# An antibody Fv against a Chelativorans DUF982 protein

The target is a DUF982 domain-containing protein from an unclassified Chelativorans, possibly a single domain of it. The site is a largely helical surface edged by loops.

Target sequence: MSIGSWNSPVSVHAGRHGSTRCLVGDTMRAAEILTSHWPSHAFRGPKYTAACRACRDVLVGDAAPEIARQAFIEAAEEADILAR

Starting Fv: VH: QVQLVQSGGEVKKPGASVKVSCKASGYTFTNHGISWVRQAPGQGLEWMGWINPYNGDTNYEQKFQGRVTMTTDTSTGTAYMELRSLTSDDTAVYYCARDLINILFSSGPTPLAVWGQGTTVTVSS VL: DIQLTQSPDSLAVSLGERATINCKSSQSSLNNPSPNIYFAWYQQKPGQPPKLLIYWAKLPESGVPDRFSGSGSGTDFTLTISSLQAEDVAVYYCQQNSKGSSTFGGGTKVDIK

This is the structural model for those sequences.
């Protein structure tokens, strides 16, 4: 288990069309999904903004990794891309 | 509050060396890399190199290889850039800048979140 | 390694109008599958150090007005000022980081027409 890894990974449907199932296990990967692989049809609302900010705070060193994990889950739920 | 405070301006003759300091405060010094960026009068930004304060690793732009040395003093939280064999082409404002992303998550330079005030180095014959 | 080509070199835009600045990277998407994480925009006013404006290609830094937005991916990136204000007169730089190194674009001077 590396420093900065999430306790358990989060699975989402990502990529331009939402057709790629991605296993997200740390904050850097979450930031990549949010900024580069968020589906074009997926909603970007208040939870998306909060997830971007949480990822920044973790990567800067101002927050614990679980803060970004929880925010990412909420953004994925809001966008209906959370996978089981 | 994260802050980078640089040493004062310098006037040098061709062939001399200059060493610019950059005192960091407001964060754990070894957690973020430091880049040095210069800007000649009326010109754009030129990245010179990067240093990892945790282990001392450096990456220099090819143009400066052999002429530049970047170091840190972790006991004082200070980064240094020394440029040797100065010519008039080295007249510029020299900036230190801190990486946005913690070194634990990135092994190289990232977007530069915090900048020093700049140090003017003038090389005149 | 990477070359960043900014265009235009300068532009003059009427107060309240849209300003658009482009930055093109020589690095292909095959060599950088997540380019946005390492891409940024900076604003520099005379006599001041550069200021981080947009990080990760799209996200505004704290305190940056809503009129500033970043877009693009891959090799083509854009900074847009939706309604130019007098205080936005500055030089704007793009930057892309790669493994161990960094590159700035040549800069775009923005003036009021």
């Amino acid at each position: 288990m590396s420093i900065g890894s999430w306790n358990s990974p989060v699975s989402v449907h990502a990529g331009r069309h939402g057709s790629t199932r991605c296993l997200v296990g740390d904050t850097m990967r979450a930031a990549e999904i949010l900024t580069s692989h968020w589906p074009s049809h997926a909603f970007r609302g208040p939870k998306y903004t909060a997830a971007c900010r949480a990822c920044r705070d973790v990567l800067v060193g101002d927050a614990a990794p679980e803060i970004a994990r929880q925010a990412f889950i909420e953004a994925a739920e809001e966008a209906d891309i959370l996978a089981r | 509050q994260v802050q980078l405070v640089q040493s004062g301006g310098e006037v040098k003759k061709p062939g001399a060396s200059v060493k610019v300091s950059c005192k960091a405060s407001g964060y754990t010094f070894t957690n973020h890399g430091i880049s040095w960026v210069r800007q000649a009068p009326g010109q754009g930004l030129e990245w010179m190199g990067w240093i990892n304060p945790y282990n001392g690793d450096t990456n220099y732009e090819q143009k400066f290889q052999g002429r530049v040395t970047m170091t840190t003093d972790t006991s004082t939280g200070t980064a240094y850039m020394e440029l040797r064999s100065l010519t008039s082409d080295d007249t510029a404002v020299y900036y230190c800048a801190r990486d946005l992303i913690n070194i634990l998550f990135s092994s190289g330079p990232t977007p530069l979140a915090v900048w020093g005030q700049g140090t003017t180095v003038t090389v005149s014959s | 390694d990477i070359q960043l080509t900014q265009s235009p070199d300068s532009l003059a835009v009427s107060l309240g109008e849209r300003a658009t600045i482009n930055c093109k990277s020589s690095q292909s998407s095959l060599n950088n599958p997540s380019p946005n994480i390492y891409f940024a925009w900076y604003q520099q006013k005379p006599g001041q150090p550069p200021k981080l404006l947009i990080y990760w290609a799209k996200l505004p830094e704290s305190g940056v007005p809503d009129r500033f937005s970043g877009s693009g991916s891959g090799t083509d990136f854009t900074l847009t000022i939706s309604s130019l204000q007098a205080e936005d007169v500055a030089v704007y730089y793009c930057q892309q980081n790669s493994k161990g190194s960094s590159t700035f674009g040549g800069g775009t001077k923005v003036d009021i027409k």

Binder residues carry H: or L: for the heavy or light chain, and unprefixed residues belong to the target. Numbering is sequential along each chain. All structures and effects come from comparing computed complexes, and none is measured.

At the start, CDR-H3 lies against Val58, Leu59 and Val60. From the light chain, L:Trp56 spans Ala31, Thr35, Cys55, Arg56 and Leu59, while L:Glu61 forms a salt bridge with Arg56. Each mutant is built on, and compared with, the best design so far, the incumbent.

## The heavy chain around Ile3 and Val60

H:p.Leu104Arg is predicted to strengthen binding greatly, and this mutant becomes the incumbent. The leucine only grazes Ile3, whereas the longer arginine rests against it, and H:Phe105 now reaches Ile3 too. L:Leu59 gains Thr35, while H:Ile101 leaves Met28 and L:Ser34 leaves Glu32. Better coverage of the target's N-terminal loop may account for the gain.

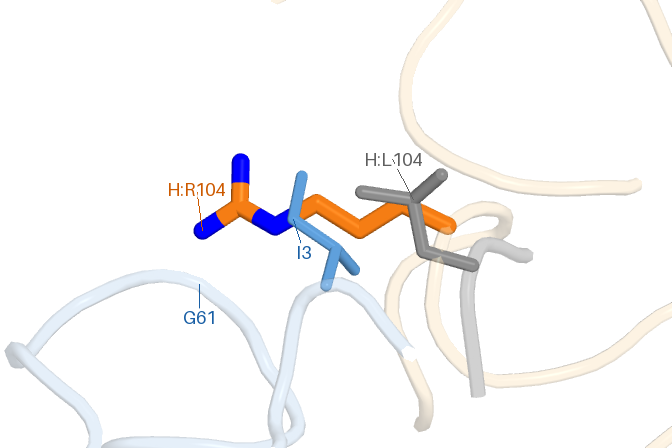
H:p.Leu104Arg beside Ile3 and Gly61, with the old side chain gray, the new one orange and target residues blue. In every panel, a dashed line is a polar contact in that particular model; the description keeps to bonds found in a majority of the models.

Our calculations indicate that H:p.His32Phe is neutral toward complex formation, so it is not kept. In CDR-H1, the histidine lies on Val60 and hydrogen-bonds to its backbone. Phenylalanine cannot make that bond and only brushes the valine, which suggests this contact contributes little.

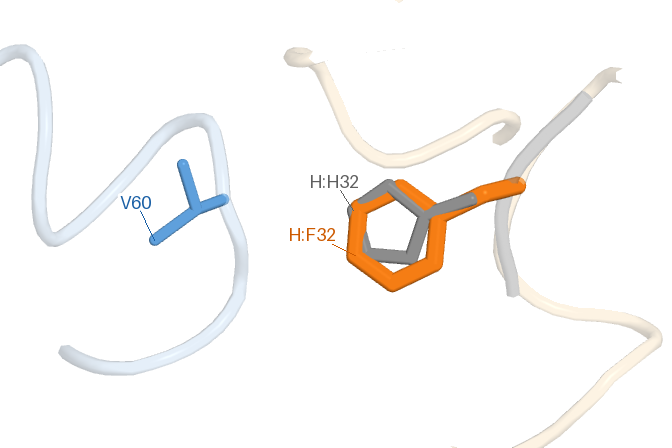
H:p.His32Phe next to Val60.

Relative to the incumbent, H:p.Phe105Gly seems to disfavor the modelled complex. The ring covers Ile3, Gly4, Val58 and Leu59, while glycine scarcely reaches Ile3 and Met28. New contacts from H:Asn102 and L:Ser34 apparently cannot make up for uncovering this hydrophobic patch.

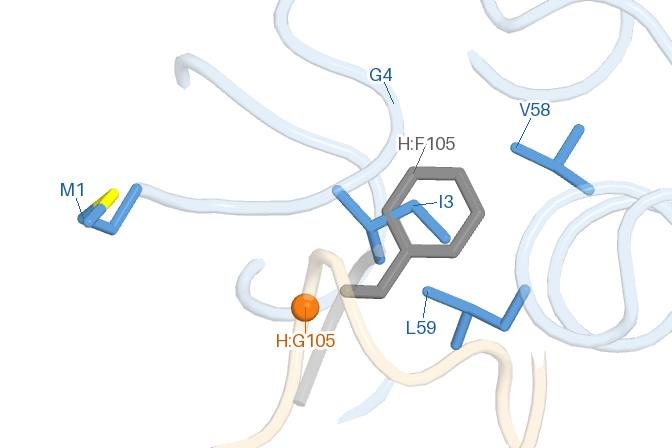
H:p.Phe105Gly with Met1, Ile3, Gly4, Val58 and Leu59.

## The hydrophobic patch and the surface around Thr35

H:p.Phe105Ile with L:p.Trp56Gln sharply weakens predicted binding. Isoleucine keeps most of the ring's partners, exchanging Val58 for Met28. Glutamine, in CDR-L2, touches only Thr35 where tryptophan covers Ala31, Cys55, Arg56 and Leu59, and L:Asn36 loses its hydrogen bond to the Thr35 backbone. Losing the broad indole is a plausible cost, though the two mutations are not separated here.

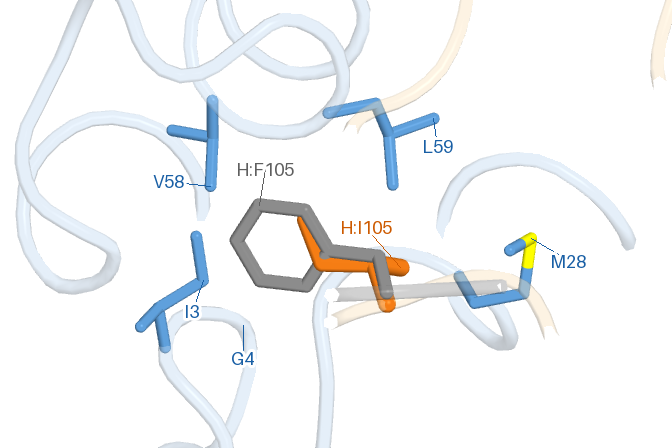
H:p.Phe105Ile among Ile3, Gly4, Met28, Val58 and Leu59.

For L:p.Leu59Tyr, the direction of predicted binding is steeply downward. Tyrosine retains this CDR-L2 position's contacts with Thr35 and Cys52 and adds a hydrogen bond to Tyr48, while CDR-L1 gains bonds to His37. However, L:Lys58 loses its bond to the Thr35 backbone and L:Ile37 leaves Met28. The larger ring may fit only by displacing its neighbors.

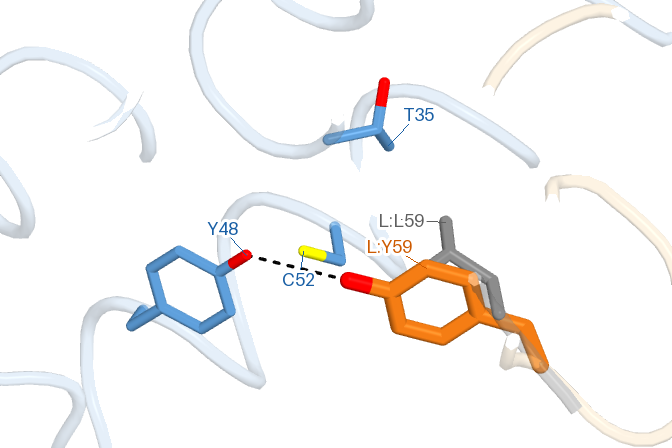
L:p.Leu59Tyr with Thr35, Tyr48 and Cys52.

Per the model, binding after H:p.Phe105Leu and L:p.Pro35Tyr falls far below the incumbent's. Leucine holds Ile3 and Leu59 but releases Gly4 and Val58. In CDR-L1, tyrosine gives up the proline's contact with Glu32, and the bond from L:Asn36 to Thr35 disappears. Reduced packing, a loop deprived of its rigid proline, or both could be responsible.

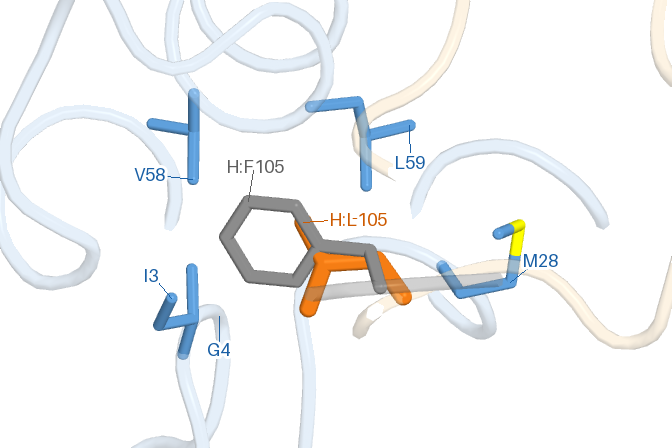
H:p.Phe105Leu among Ile3, Gly4, Met28, Val58 and Leu59.

Together, L:p.Pro33Leu and L:p.Lys58Ile are predicted to strengthen binding, and both pass into the new incumbent. The proline has no stable partner, whereas the leucine's backbone hydrogen-bonds to His37. Isoleucine stays against Thr35 but lacks the lysine's bond to its backbone. A less constrained CDR-L1 or a nonpolar neighbor for Thr35 might help, but neither mutation can be credited alone.

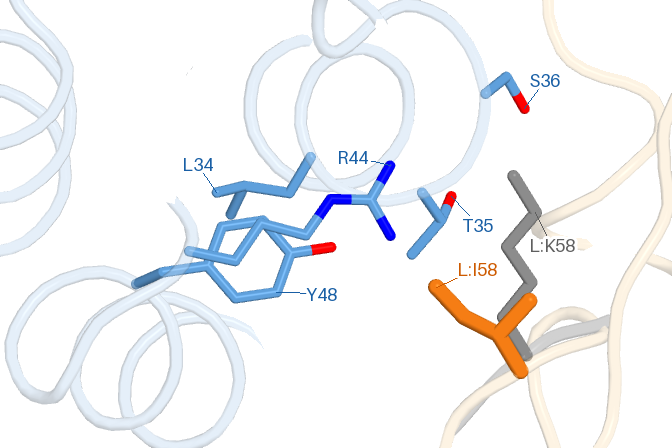
L:p.Lys58Ile with Leu34, Thr35, Ser36, Arg44 and Tyr48.

## CDR-H2 and CDR-H3

The calculations find H:p.Asp57Asn neutral toward complex formation, and the incumbent stands. Neither residue makes lasting contact with the target, so the charge at this CDR-H2 position probably matters little.

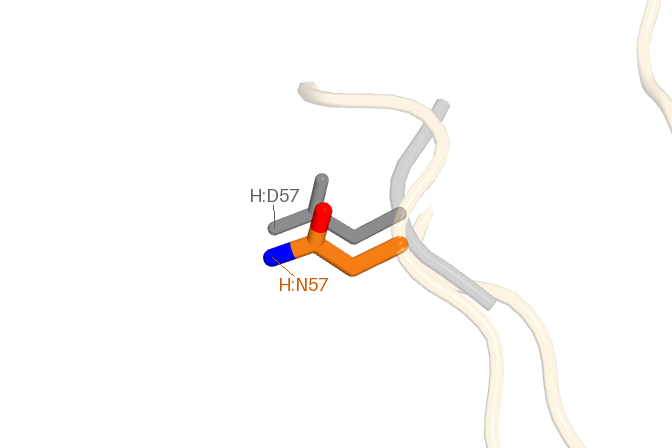
H:p.Asp57Asn, with no target residue near enough to draw.

Compared with the incumbent, H:p.Phe105Val appears to disfavor complex formation in the model. Phenylalanine here sits on Val58 and Leu59. Valine keeps Leu59 and picks up Ile3 and Met28, but loses Val58. A small branched side chain presumably fills the patch less well, even when it finds other neighbors.

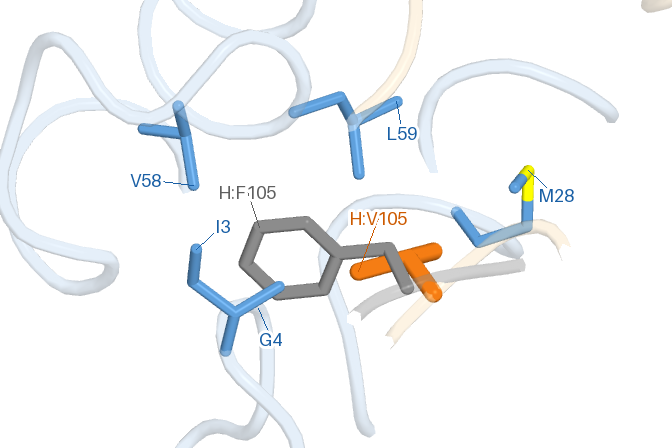
H:p.Phe105Val among Ile3, Gly4, Met28, Val58 and Leu59.

## The light chain along the helices

L:p.Ile37Leu with L:p.Leu59Tyr greatly weakens computed binding. L:Leu37 adds Ala31 and Glu32 to the isoleucine's contact with Met28, while the tyrosine keeps Cys52 and trades Thr35 for Arg53. The same tyrosine is costly by itself in the earlier background, making it the likelier cause.

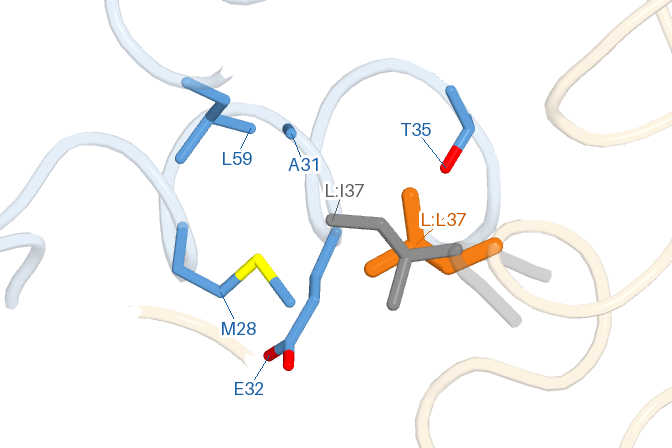
L:p.Ile37Leu with Met28, Ala31, Glu32, Thr35 and Leu59.

With L:p.Ser34Tyr and L:p.Tyr55Val, predicted binding heads downward. The serine rests on Glu32 and the framework tyrosine on Arg56, and neither replacement holds any contact. CDR-L2 finds new packing on Tyr48, Arg53 and Arg56, but H:Phe105 slips off Val58, L:Asn36 off Ser36 and L:Leu59 off Thr35. Either mutation could drive this rearrangement.

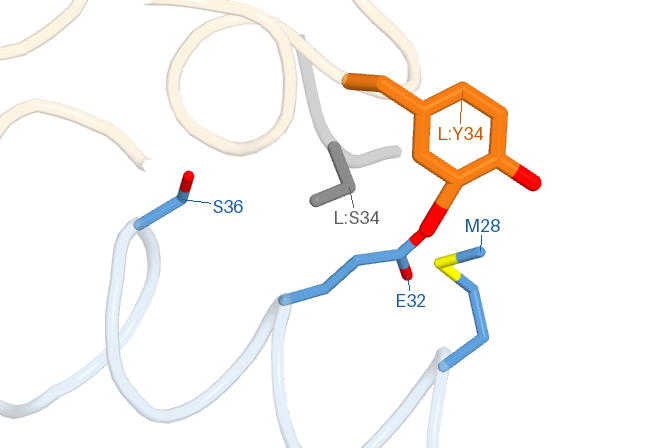
L:p.Ser34Tyr near Met28, Glu32 and Ser36.

## The rim of the interface

Modelled binding moves neither up nor down after H:p.Asp57Asn and H:p.Ser106Phe, so neither is retained. H:Asn57 again has no stable partner. The new CDR-H3 ring reaches Met28, which serine does not, and H:Phe105 regains Gly4, but the extra packing brings no evident benefit.

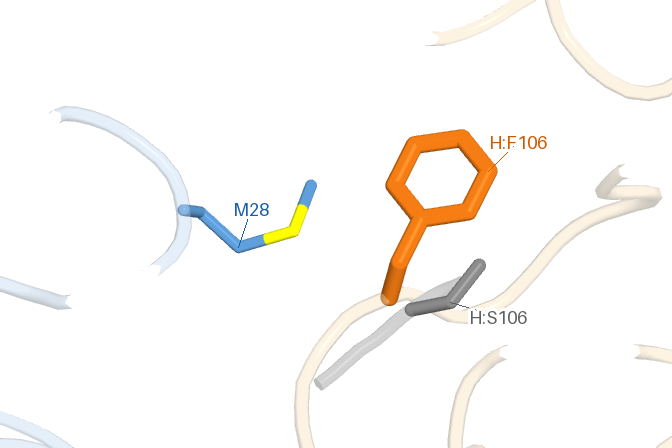
H:p.Ser106Phe beside Met28.

L:p.Asn32Asp is expected to leave binding as it is, and the incumbent stays. This CDR-L1 position has no persistent target contact in either form, which probably explains why it tolerates a negative charge.

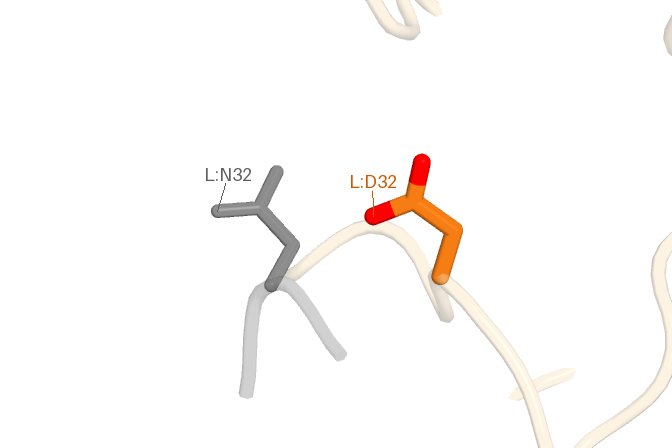
L:p.Asn32Asp, with the old binder superposed on the new pose and no target residue close enough to show.

Our calculations rate H:p.His32Phe with L:p.Leu59Val as neutral, and the pair is not carried forward. Phenylalanine lies on Val60 as histidine does, and valine keeps Cys52 while losing Thr35. Elsewhere, H:Leu100 shifts from Val60 to Arg56, H:Phe105 leaves Val58, and CDR-L1 gains hydrogen bonds to Ser36 and His37. The L:Leu59 position seems to accept a smaller aliphatic residue more readily than tyrosine.

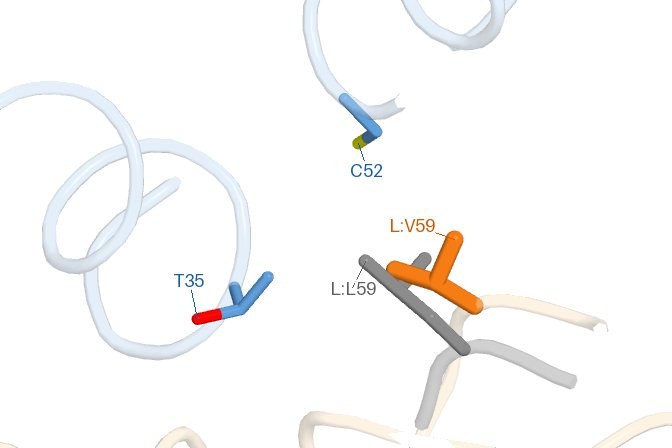
L:p.Leu59Val with Thr35 and Cys52.

## Both chains around the target's Leu59

Against the incumbent, L:p.Ile37Asn with L:p.Trp56Gln seems to disfavor the predicted complex strongly. Polar amides replace the isoleucine on Met28 and the tryptophan spanning Ala31, Thr35, Cys55, Arg56 and Leu59. The mutant cannot be placed reliably on the target, so its contacts are unknown, and lost hydrophobic packing is only an inference.

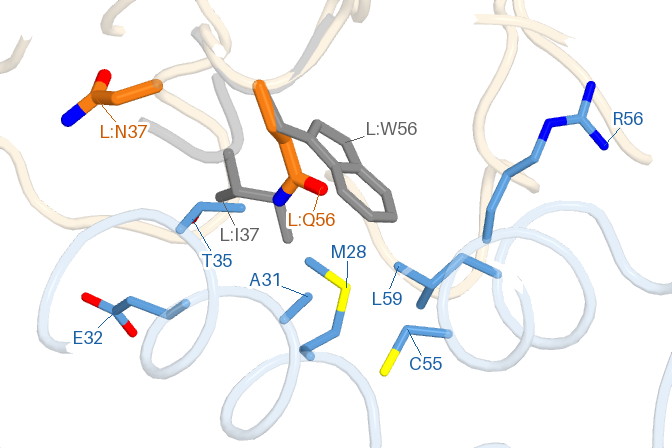
L:p.Trp56Gln and L:p.Ile37Asn with Met28, Ala31, Glu32, Thr35, Cys55, Arg56 and Leu59.

H:p.Asn102Ser with L:p.Ser34Gly has essentially no effect on predicted binding and is not adopted. The bond from H:Asn102 to Leu59 runs backbone to backbone, so serine preserves it. Glycine loosens the contact with Glu32 and skims His37, while H:Phe105 gains Met28.

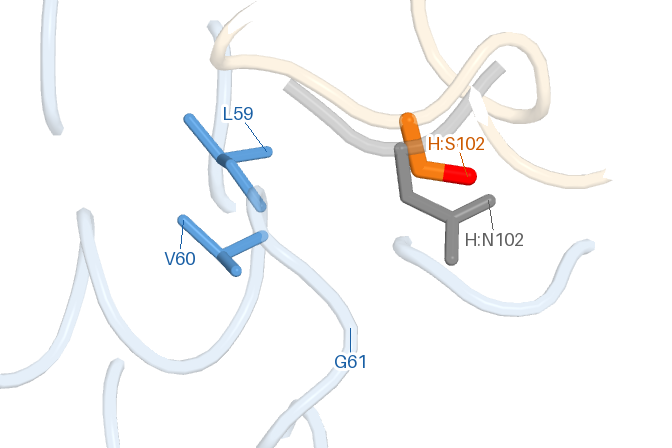
H:p.Asn102Ser beside Leu59, Val60 and Gly61.

Per the model, binding after H:p.Asn102Met and H:p.Phe105Ile stays level, leaving the incumbent in place. Methionine keeps the backbone bond and adds packing along Leu59, Val60 and Gly61. Isoleucine holds Leu59 and exchanges Val58 for Ile3 and Met28. Either isoleucine is adequate here, or methionine offsets its cost.

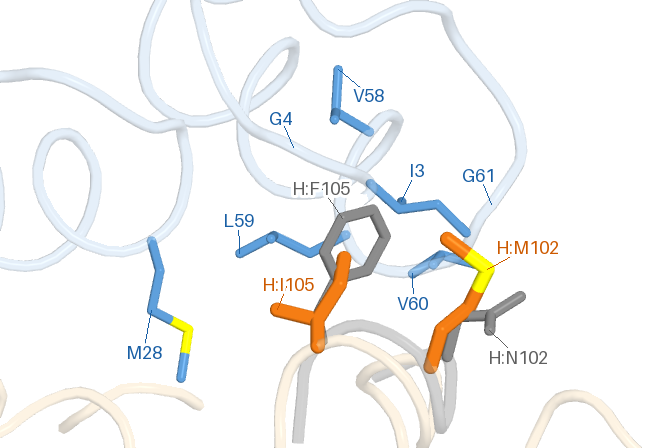
H:p.Phe105Ile and H:p.Asn102Met with Ile3, Gly4, Met28 and Val58 through Gly61.

## The whole interface

The best design carries H:p.Leu104Arg, L:p.Pro33Leu and L:p.Lys58Ile. It is predicted to bind far better than the start, with a confidently modelled interface.

Final Fv: VH: QVQLVQSGGEVKKPGASVKVSCKASGYTFTNHGISWVRQAPGQGLEWMGWINPYNGDTNYEQKFQGRVTMTTDTSTGTAYMELRSLTSDDTAVYYCARDLINIRFSSGPTPLAVWGQGTTVTVSS VL: DIQLTQSPDSLAVSLGERATINCKSSQSSLNNLSPNIYFAWYQQKPGQPPKLLIYWAILPESGVPDRFSGSGSGTDFTLTISSLQAEDVAVYYCQQNSKGSSTFGGGTKVDIK

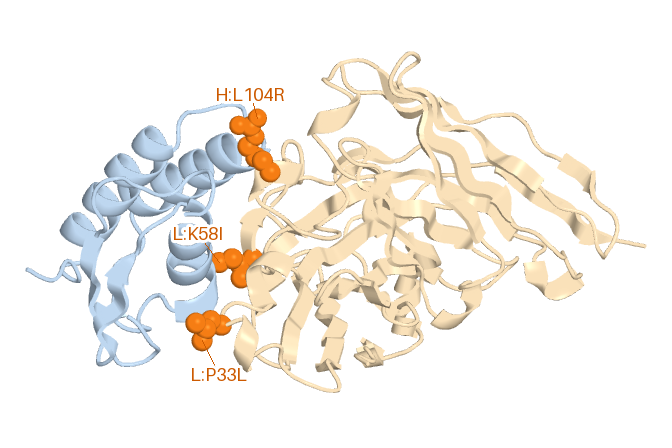
The final complex, with the target pale blue, the binder pale orange and side chains that differ from the start as orange spheres.

The predictions favor broad hydrophobic side chains around the target's Leu59. H:Phe105 outperforms glycine and valine, and isoleucine matches it only in the mutant that also has H:Met102. L:Trp56 looks central, although its replacement by glutamine is seen only alongside other mutations. Around these sit L:Ile37 on Met28, L:Asn36 on Thr35, L:Tyr55 and L:Glu61 on Arg56, and the backbone of H:Asn102, whose bond to Leu59 survives changes of side chain.

Near Ile3, H:Arg104 is strongly preferred to leucine, though it is not among the final model's main contacts and its role remains uncertain. Near His37 and Thr35, L:Leu33 and L:Ile58 are favored as a pair. Against Cys52, the predictions call for a modest aliphatic residue such as L:Leu59. They argue against putting tyrosine there, even with its added hydrogen bond, and against making the central aromatics small or polar.